# Recognition of a DUF4376 domain-containing protein by an antibody Fv

The surface this antibody covers is largely helical, with a stretch of nonpolar side chains bordered by acids and amides. It belongs to a DUF4376 domain-containing protein from Oceanospirillales. All structures and binding outcomes described here are computational predictions, not experimental measurements.

Target sequence: MPSLQPYDALAQQQADRGDINAARDRMEIAPIQVGGYLVDCDPKSEIRMVNALQVFDTIAPSGTLDWTMADNSVVALTREQLESIYNDMLPARAIRSAQLHARATEIKGRLPGVTMRDIEPENWA

Starting heavy and light variable domains: VH: QVQLVQSGAEVKKPGSSVKVSCKSSGGSISNRWISWVRQAPGQGLDWMGGIFPEVGLAAYAQKFQGRVTISADIFSNTAYMELNSLTSEDTAVYFCARGLGEYSLSTLDVWGQGTTVTVSS VL: QSALTQPPAVSGTPGQRVTISCSGSDSKVFILGVNWYQQFPGTAPKLLIYSNSKRPSVVPDRFSGSKSGTSASLAISGLQSEDEAEYYCAAREISSLTVVFGGGTQLTVL

Residues are numbered sequentially along each chain, without an antibody numbering scheme. Antibody residues are marked heavy or light. At the outset, the heavy chain lies mainly over the target helix from Pro91 to Gln99, while the light chain covers target Val50 to Gln54 and Glu83 to Pro91. Each mutant is made from the running best, initially the starting design, and compared with it.

Mutant 1. Light Leu97→Phe, in CDR-L3, ranks far worse. The leucine rests against target Leu90 and Pro91, whereas the phenylalanine mutant yields no reliable model of the complex. Both side chains are hydrophobic, so the likely difficulty is shape: a broad, rigid ring may not fit where a branched aliphatic group does. Leucine stays.

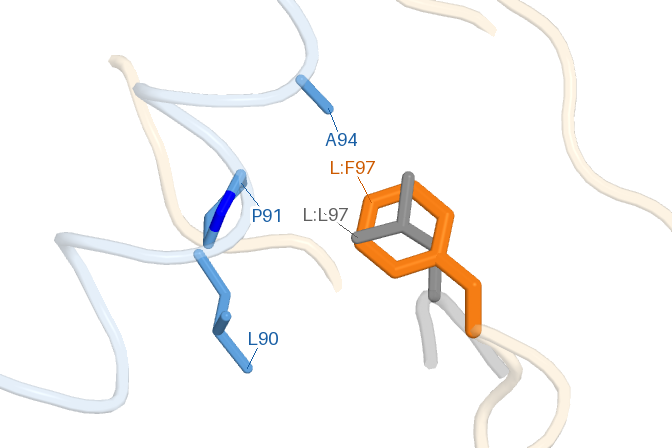
Light Leu97→Phe beside target Leu90, Pro91 and Ala94, with the old side chain gray, the new one orange and target residues blue. Only one of the repeated predictions is pictured each time, with dashes for its possible hydrogen bonds; a bond that most other predictions lack is treated as absent in the text.

Mutant 2. Light Arg92→Glu with light Leu97→Asn is predicted to impair binding severely. Arg92, also in CDR-L3, hydrogen-bonds to target Asn87, including its backbone. Glutamate reverses the charge and cannot donate such bonds, while asparagine brings a polar amide to the nonpolar Leu90 and Pro91. Either could explain why the antibody can no longer be placed with confidence, and both are dropped.

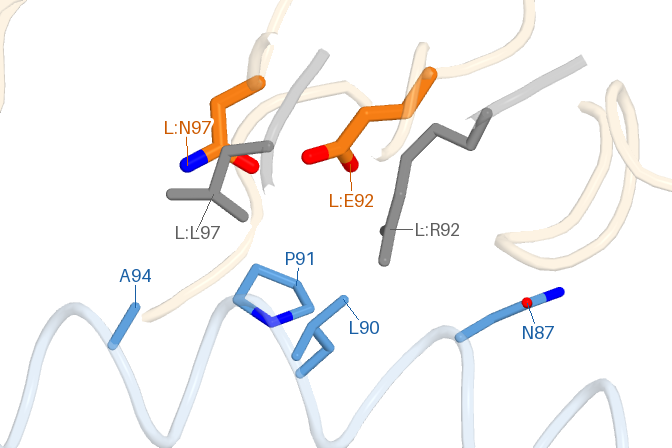
Light Arg92→Glu and Leu97→Asn near target Asn87, Leu90, Pro91 and Ala94.

Mutant 3. Light Leu32→Tyr with light Lys54→Arg is strongly disfavored by the calculation. Leu32, in CDR-L1, lies against target Tyr86 and Asn87 and forms a backbone hydrogen bond with the latter. Lys54, in CDR-L2, has no persistent contact. The mutant's binding mode is uncertain. Crowding by tyrosine is the more plausible cause, although the pair does not isolate it, and neither swap is kept.

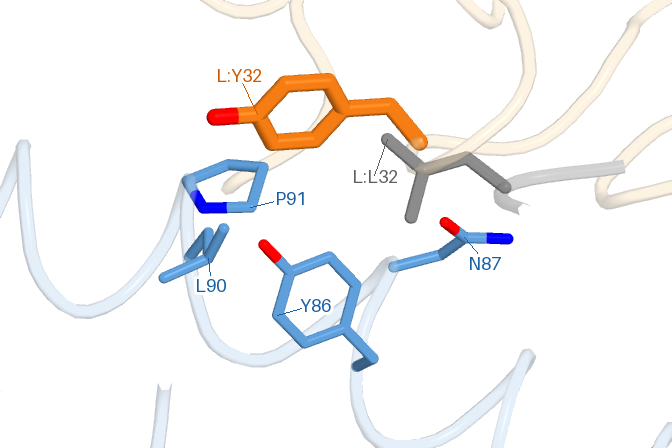
Light Leu32→Tyr among target Tyr86, Asn87, Leu90 and Pro91.

Mutant 4. With light Leu32→Met and light Leu97→Gln, predicted affinity falls sharply. No dependable complex emerges to replace the leucines' contacts with target Tyr86, Asn87, Leu90 and Pro91. Methionine is nonpolar but unbranched and more flexible, and glutamine is polar, so each may match this surface less closely than leucine. The starting design remains the running best.

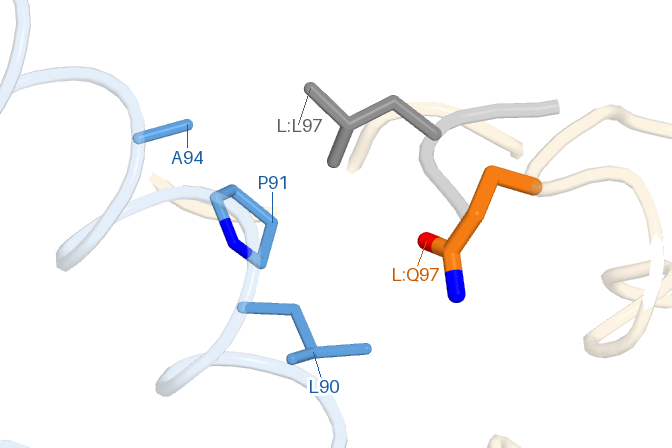
Light Leu97→Gln, overlaid on the earlier complex, near target Leu90, Pro91 and Ala94.

Mutant 5. Heavy Phe52→Tyr, in CDR-H2, is predicted to improve binding. Both rings lie against target Ile95, an aromatic face meeting a branched hydrocarbon. The added hydroxyl finds no evident partner on the target, so the contacts leave the gain unexplained. This mutant becomes the running best.

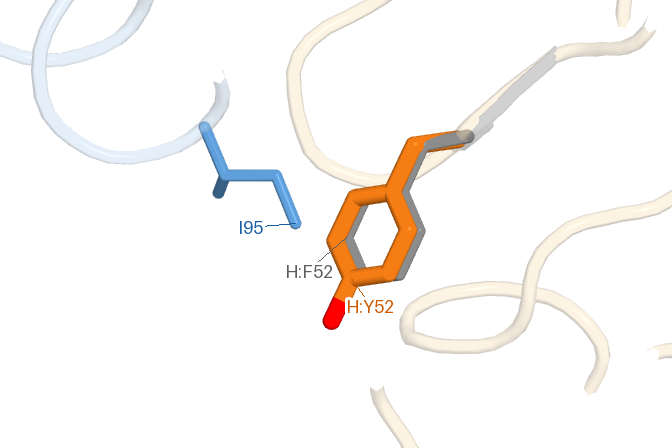
Heavy Phe52→Tyr next to target Ile95.

Mutant 6. Heavy Tyr52→Ile is expected to reduce affinity greatly. The tyrosine's contact with target Ile95 gives way to a complex that cannot be modelled reliably. Since phenylalanine and tyrosine both make that contact, the position appears to need the reach and flat face of a ring, which isoleucine lacks despite being hydrophobic. Tyrosine is retained.

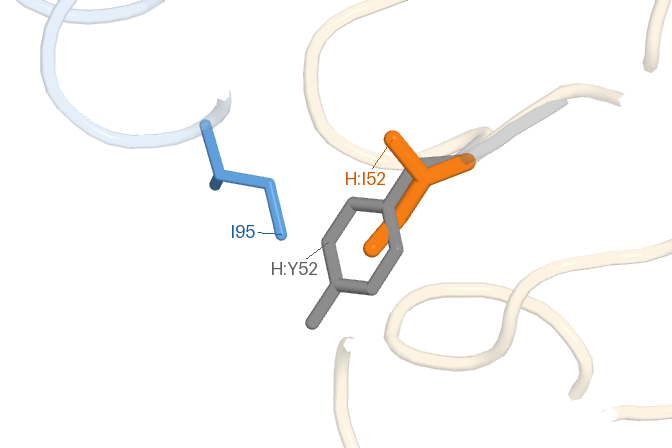
Heavy Tyr52→Ile, overlaid on the earlier complex, beside target Ile95.

Mutant 7. Light Ile31→Met, in CDR-L1, leaves predicted affinity about the same. Isoleucine touches target Leu53 and Gln54, and the longer methionine keeps these contacts while also reaching Val50. The extra contact may be offset by the cost of ordering a flexible chain. The running best keeps isoleucine.

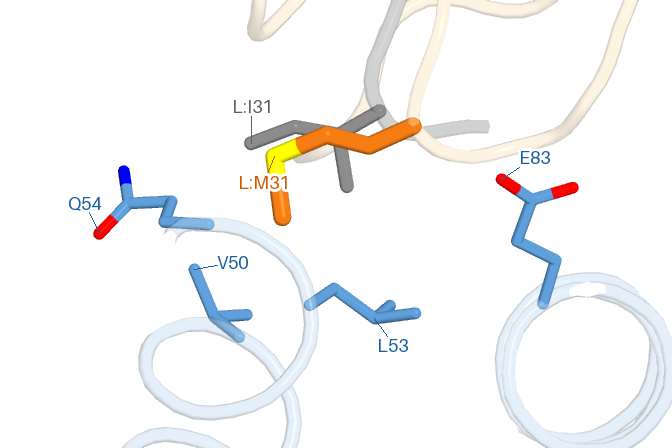
Light Ile31→Met with target Val50, Leu53, Gln54 and Glu83.

Mutant 8. Light Ile31→His with light Leu97→Arg ranks much worse. The swaps put a polar ring where isoleucine meets target Leu53 and Gln54, and a charge where leucine meets Pro91. The model gives no trustworthy placement. Burying polar groups without partners is costly, which could apply at either site, and both swaps are discarded.

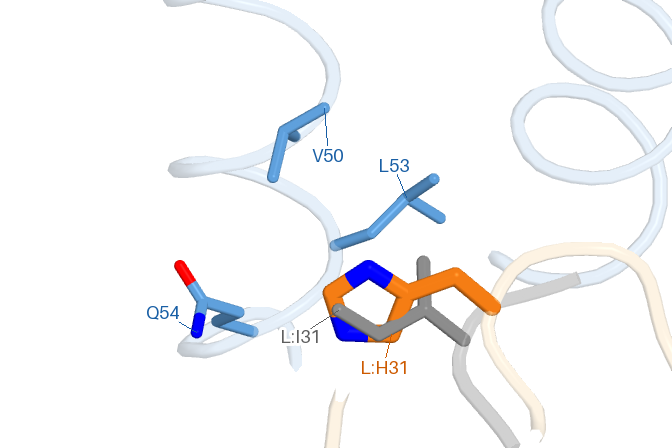
Light Ile31→His, overlaid on the earlier complex, near target Val50, Leu53 and Gln54.

Mutant 9. The calculation heavily disfavors heavy Tyr52→Leu combined with heavy Tyr103→Val. Tyr103, in CDR-H3, spreads across target Asp88, Pro91, Ala92 and Ile95, and Tyr52 also meets Ile95. Smaller aliphatic groups probably leave this helical face poorly covered, and no convincing complex is obtained. The loss cannot be apportioned between the positions, and both tyrosines stay.

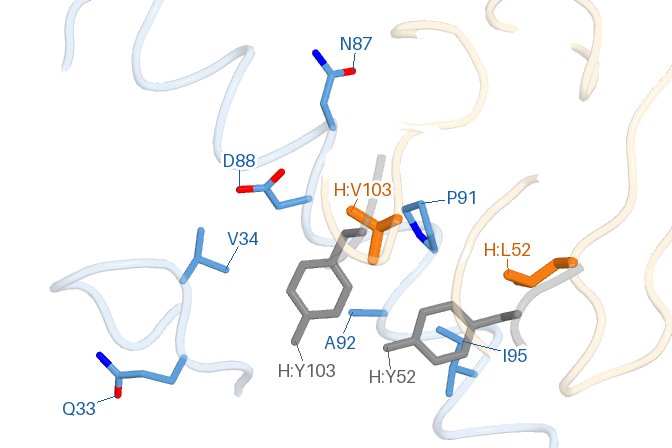
Heavy Tyr52→Leu and Tyr103→Val with target Gln33, Val34, Asn87, Asp88, Pro91, Ala92 and Ile95.

Mutant 10. Heavy Ala58→Pro with light Ser95→Phe ranks better. Heavy position 58, in CDR-H2, makes no lasting target contact with either residue. Light Ser95, in CDR-L3, has none either, but phenylalanine there settles against target Glu46, Ile47 and Val50 and forms a backbone hydrogen bond with Tyr86. Light Leu97 regains target Leu90, while light Ile94 loses Val50. The ring may help by covering nonpolar surface and the proline by stiffening its loop, but their shares are unresolved. Both enter the running best.

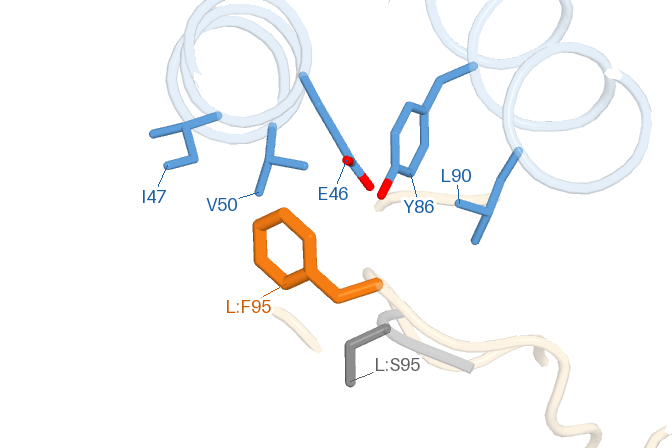
Light Ser95→Phe with target Glu46, Ile47, Val50, Tyr86 and Leu90.

Mutant 11. Light Phe30→Ile with light Phe95→Ser ranks about level with the running best. Phe30, in CDR-L1, only grazes target Glu83, and isoleucine holds no contact. The restored serine gives up the interactions with Glu46, Ile47, Val50 and Tyr86 and merely brushes Leu90, while light Ile94 returns to Val50. Either Phe95 contributes less than its contacts suggest, or Ile30 and the returning Ile94 compensate. Neither swap is adopted.

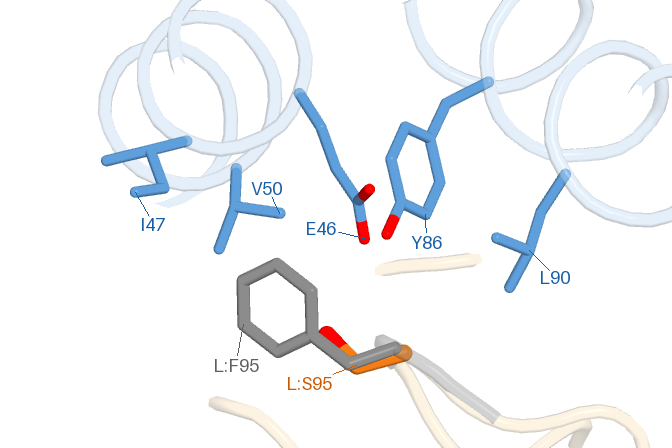
Light Phe95→Ser with target Glu46, Ile47, Val50, Tyr86 and Leu90.

Mutant 12. Predicted affinity rises with heavy Ile29→Phe and light Lys28→Asn. Heavy position 29, in CDR-H1, stays out of steady contact with the target, and the shorter asparagine in CDR-L1 loses the lysine's contact with target Gln54. The gains appear elsewhere: heavy Trp33 meets target Ile95, heavy Tyr103 reaches Val34, and light Phe30 moves against Gln54. This suggests an indirect adjustment of the loops, attributable to neither swap alone. Both are carried forward.

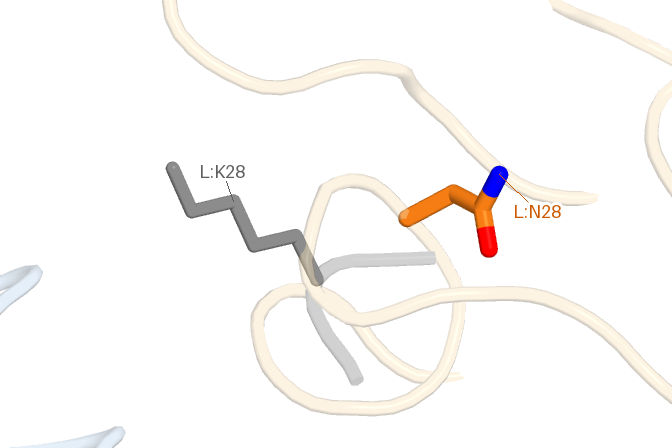
Light Lys28→Asn, with the old antibody overlaid on the new complex and no target residue close enough to draw.

Mutant 13. Heavy Leu105→Tyr with light Phe30→Ile is expected to enhance affinity. In CDR-H3, where leucine had no stable contact, tyrosine reaches target Pro91, and heavy Tyr103 again meets that proline while releasing Val34. Aromatic faces pair well with proline rings, a plausible source of the gain. Light Ile30 forfeits the phenylalanine's contact with target Gln54 and backbone hydrogen bond with Arg79, but light Asn28 now hydrogen-bonds to Gln54, and light Arg92 to Asn87. Light Ile31 and Leu32 lose nonpolar contact with target Tyr86 and Asn87, respectively. With so much rearranged, the credit belongs to the pair, which joins the running best.

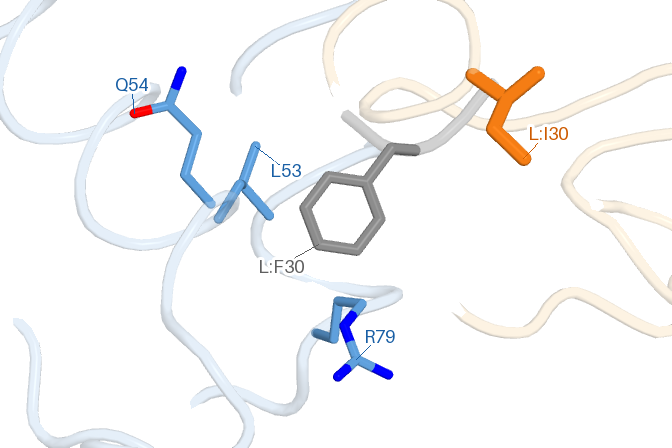
Light Phe30→Ile near target Leu53, Gln54 and Arg79.

Mutant 14. Heavy Tyr103→Lys is predicted to impair binding markedly. The ring's contacts with target Asp88, Pro91, Ala92 and Ile95 vanish, and lysine forms no steady replacement, even with the acidic Asp88. The antibody shifts, separating heavy Val55 from target Ile95, heavy Leu57 from Ala98 and heavy Tyr105 from Pro91. The tyrosine, which is kept, seems to anchor its neighbors as well.

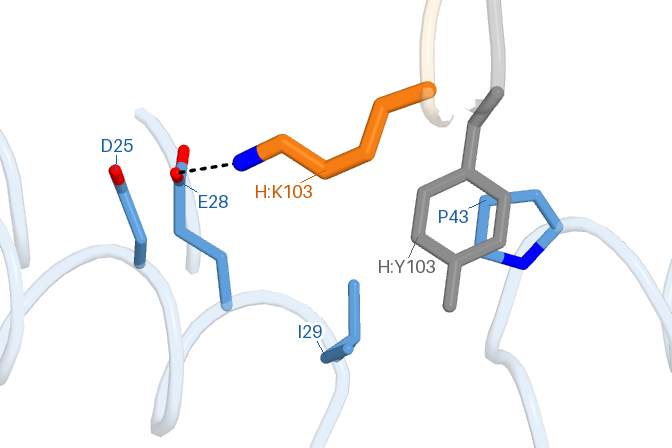
Heavy Tyr103→Lys, with the old antibody overlaid on the new complex, near target Asp25, Glu28, Ile29 and Pro43.

Mutant 15. For heavy Tyr103→Asp, predicted affinity falls steeply. Aspartate is too short to span the surface from target Asp88 to Ile95 and may be repelled by Asp88, and no well-defined complex results. Since both charges fare badly here, loss of the broad ring is the simplest shared explanation. The swap is not kept.

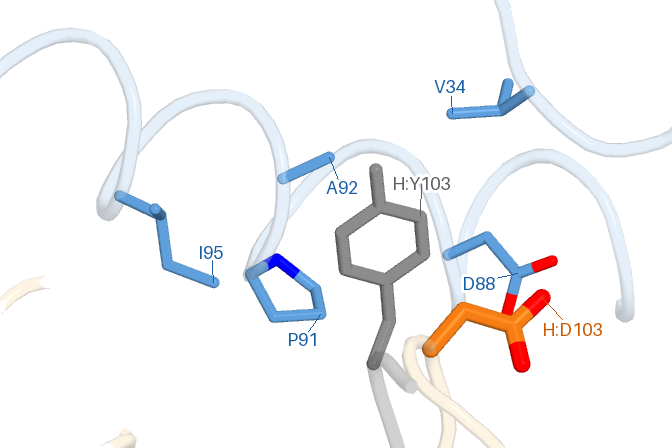
Heavy Tyr103→Asp, overlaid on the earlier complex, with target Val34, Asp88, Pro91, Ala92 and Ile95.

The best design overall is mutant 13, which ranks far better than the start and has a confidently predicted interface. It carries heavy Ile29→Phe, Phe52→Tyr, Ala58→Pro and Leu105→Tyr, with light Lys28→Asn, Phe30→Ile and Ser95→Phe.

Final sequences: VH: QVQLVQSGAEVKKPGSSVKVSCKSSGGSFSNRWISWVRQAPGQGLDWMGGIYPEVGLPAYAQKFQGRVTISADIFSNTAYMELNSLTSEDTAVYFCARGLGEYSYSTLDVWGQGTTVTVSS VL: QSALTQPPAVSGTPGQRVTISCSGSDSNVIILGVNWYQQFPGTAPKLLIYSNSKRPSVVPDRFSGSKSGTSASLAISGLQSEDEAEYYCAAREIFSLTVVFGGGTQLTVL

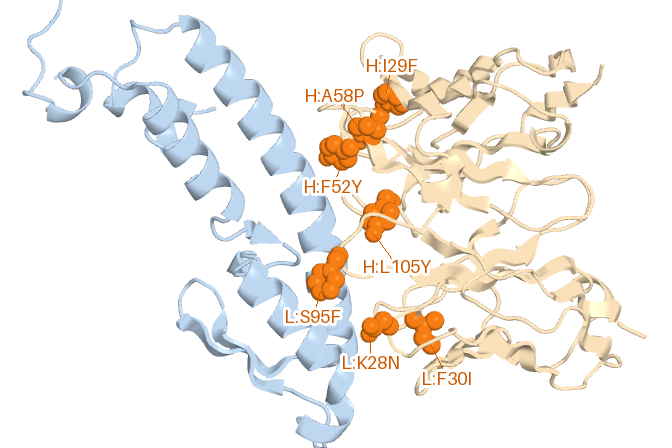
The final complex, with the target pale blue, the antibody pale orange and side chains that differ from the start as orange spheres.

The predictions favor aromatic cover over target Pro91 and Ile95. The evidence is firmest for tyrosine at heavy 52 and 103, with heavy Trp33 and Tyr105 alongside and heavy Val55 and Leu57 continuing along the helix. In the light chain they favor aliphatic side chains: leucine at 97 against target Leu90 and Pro91, leucine at 32 against Tyr86, and isoleucine or methionine at 31 against Leu53. Light Phe95 is accommodated by target Ile47 and Val50 but is not shown to be necessary.

The favored design also supplies polar partners at the border, none tested alone: light Arg92 for target Asn87, light Asn28 for Gln54, and light Asn52 and framework Lys67 for Glu83, the last through a salt bridge. The calculations argue against a charge at heavy 103, an aliphatic residue at heavy 52 and phenylalanine at light 97. On the weaker evidence of paired swaps, they also discourage polar side chains at light 31 or 97 and replacing light Leu32 or Arg92.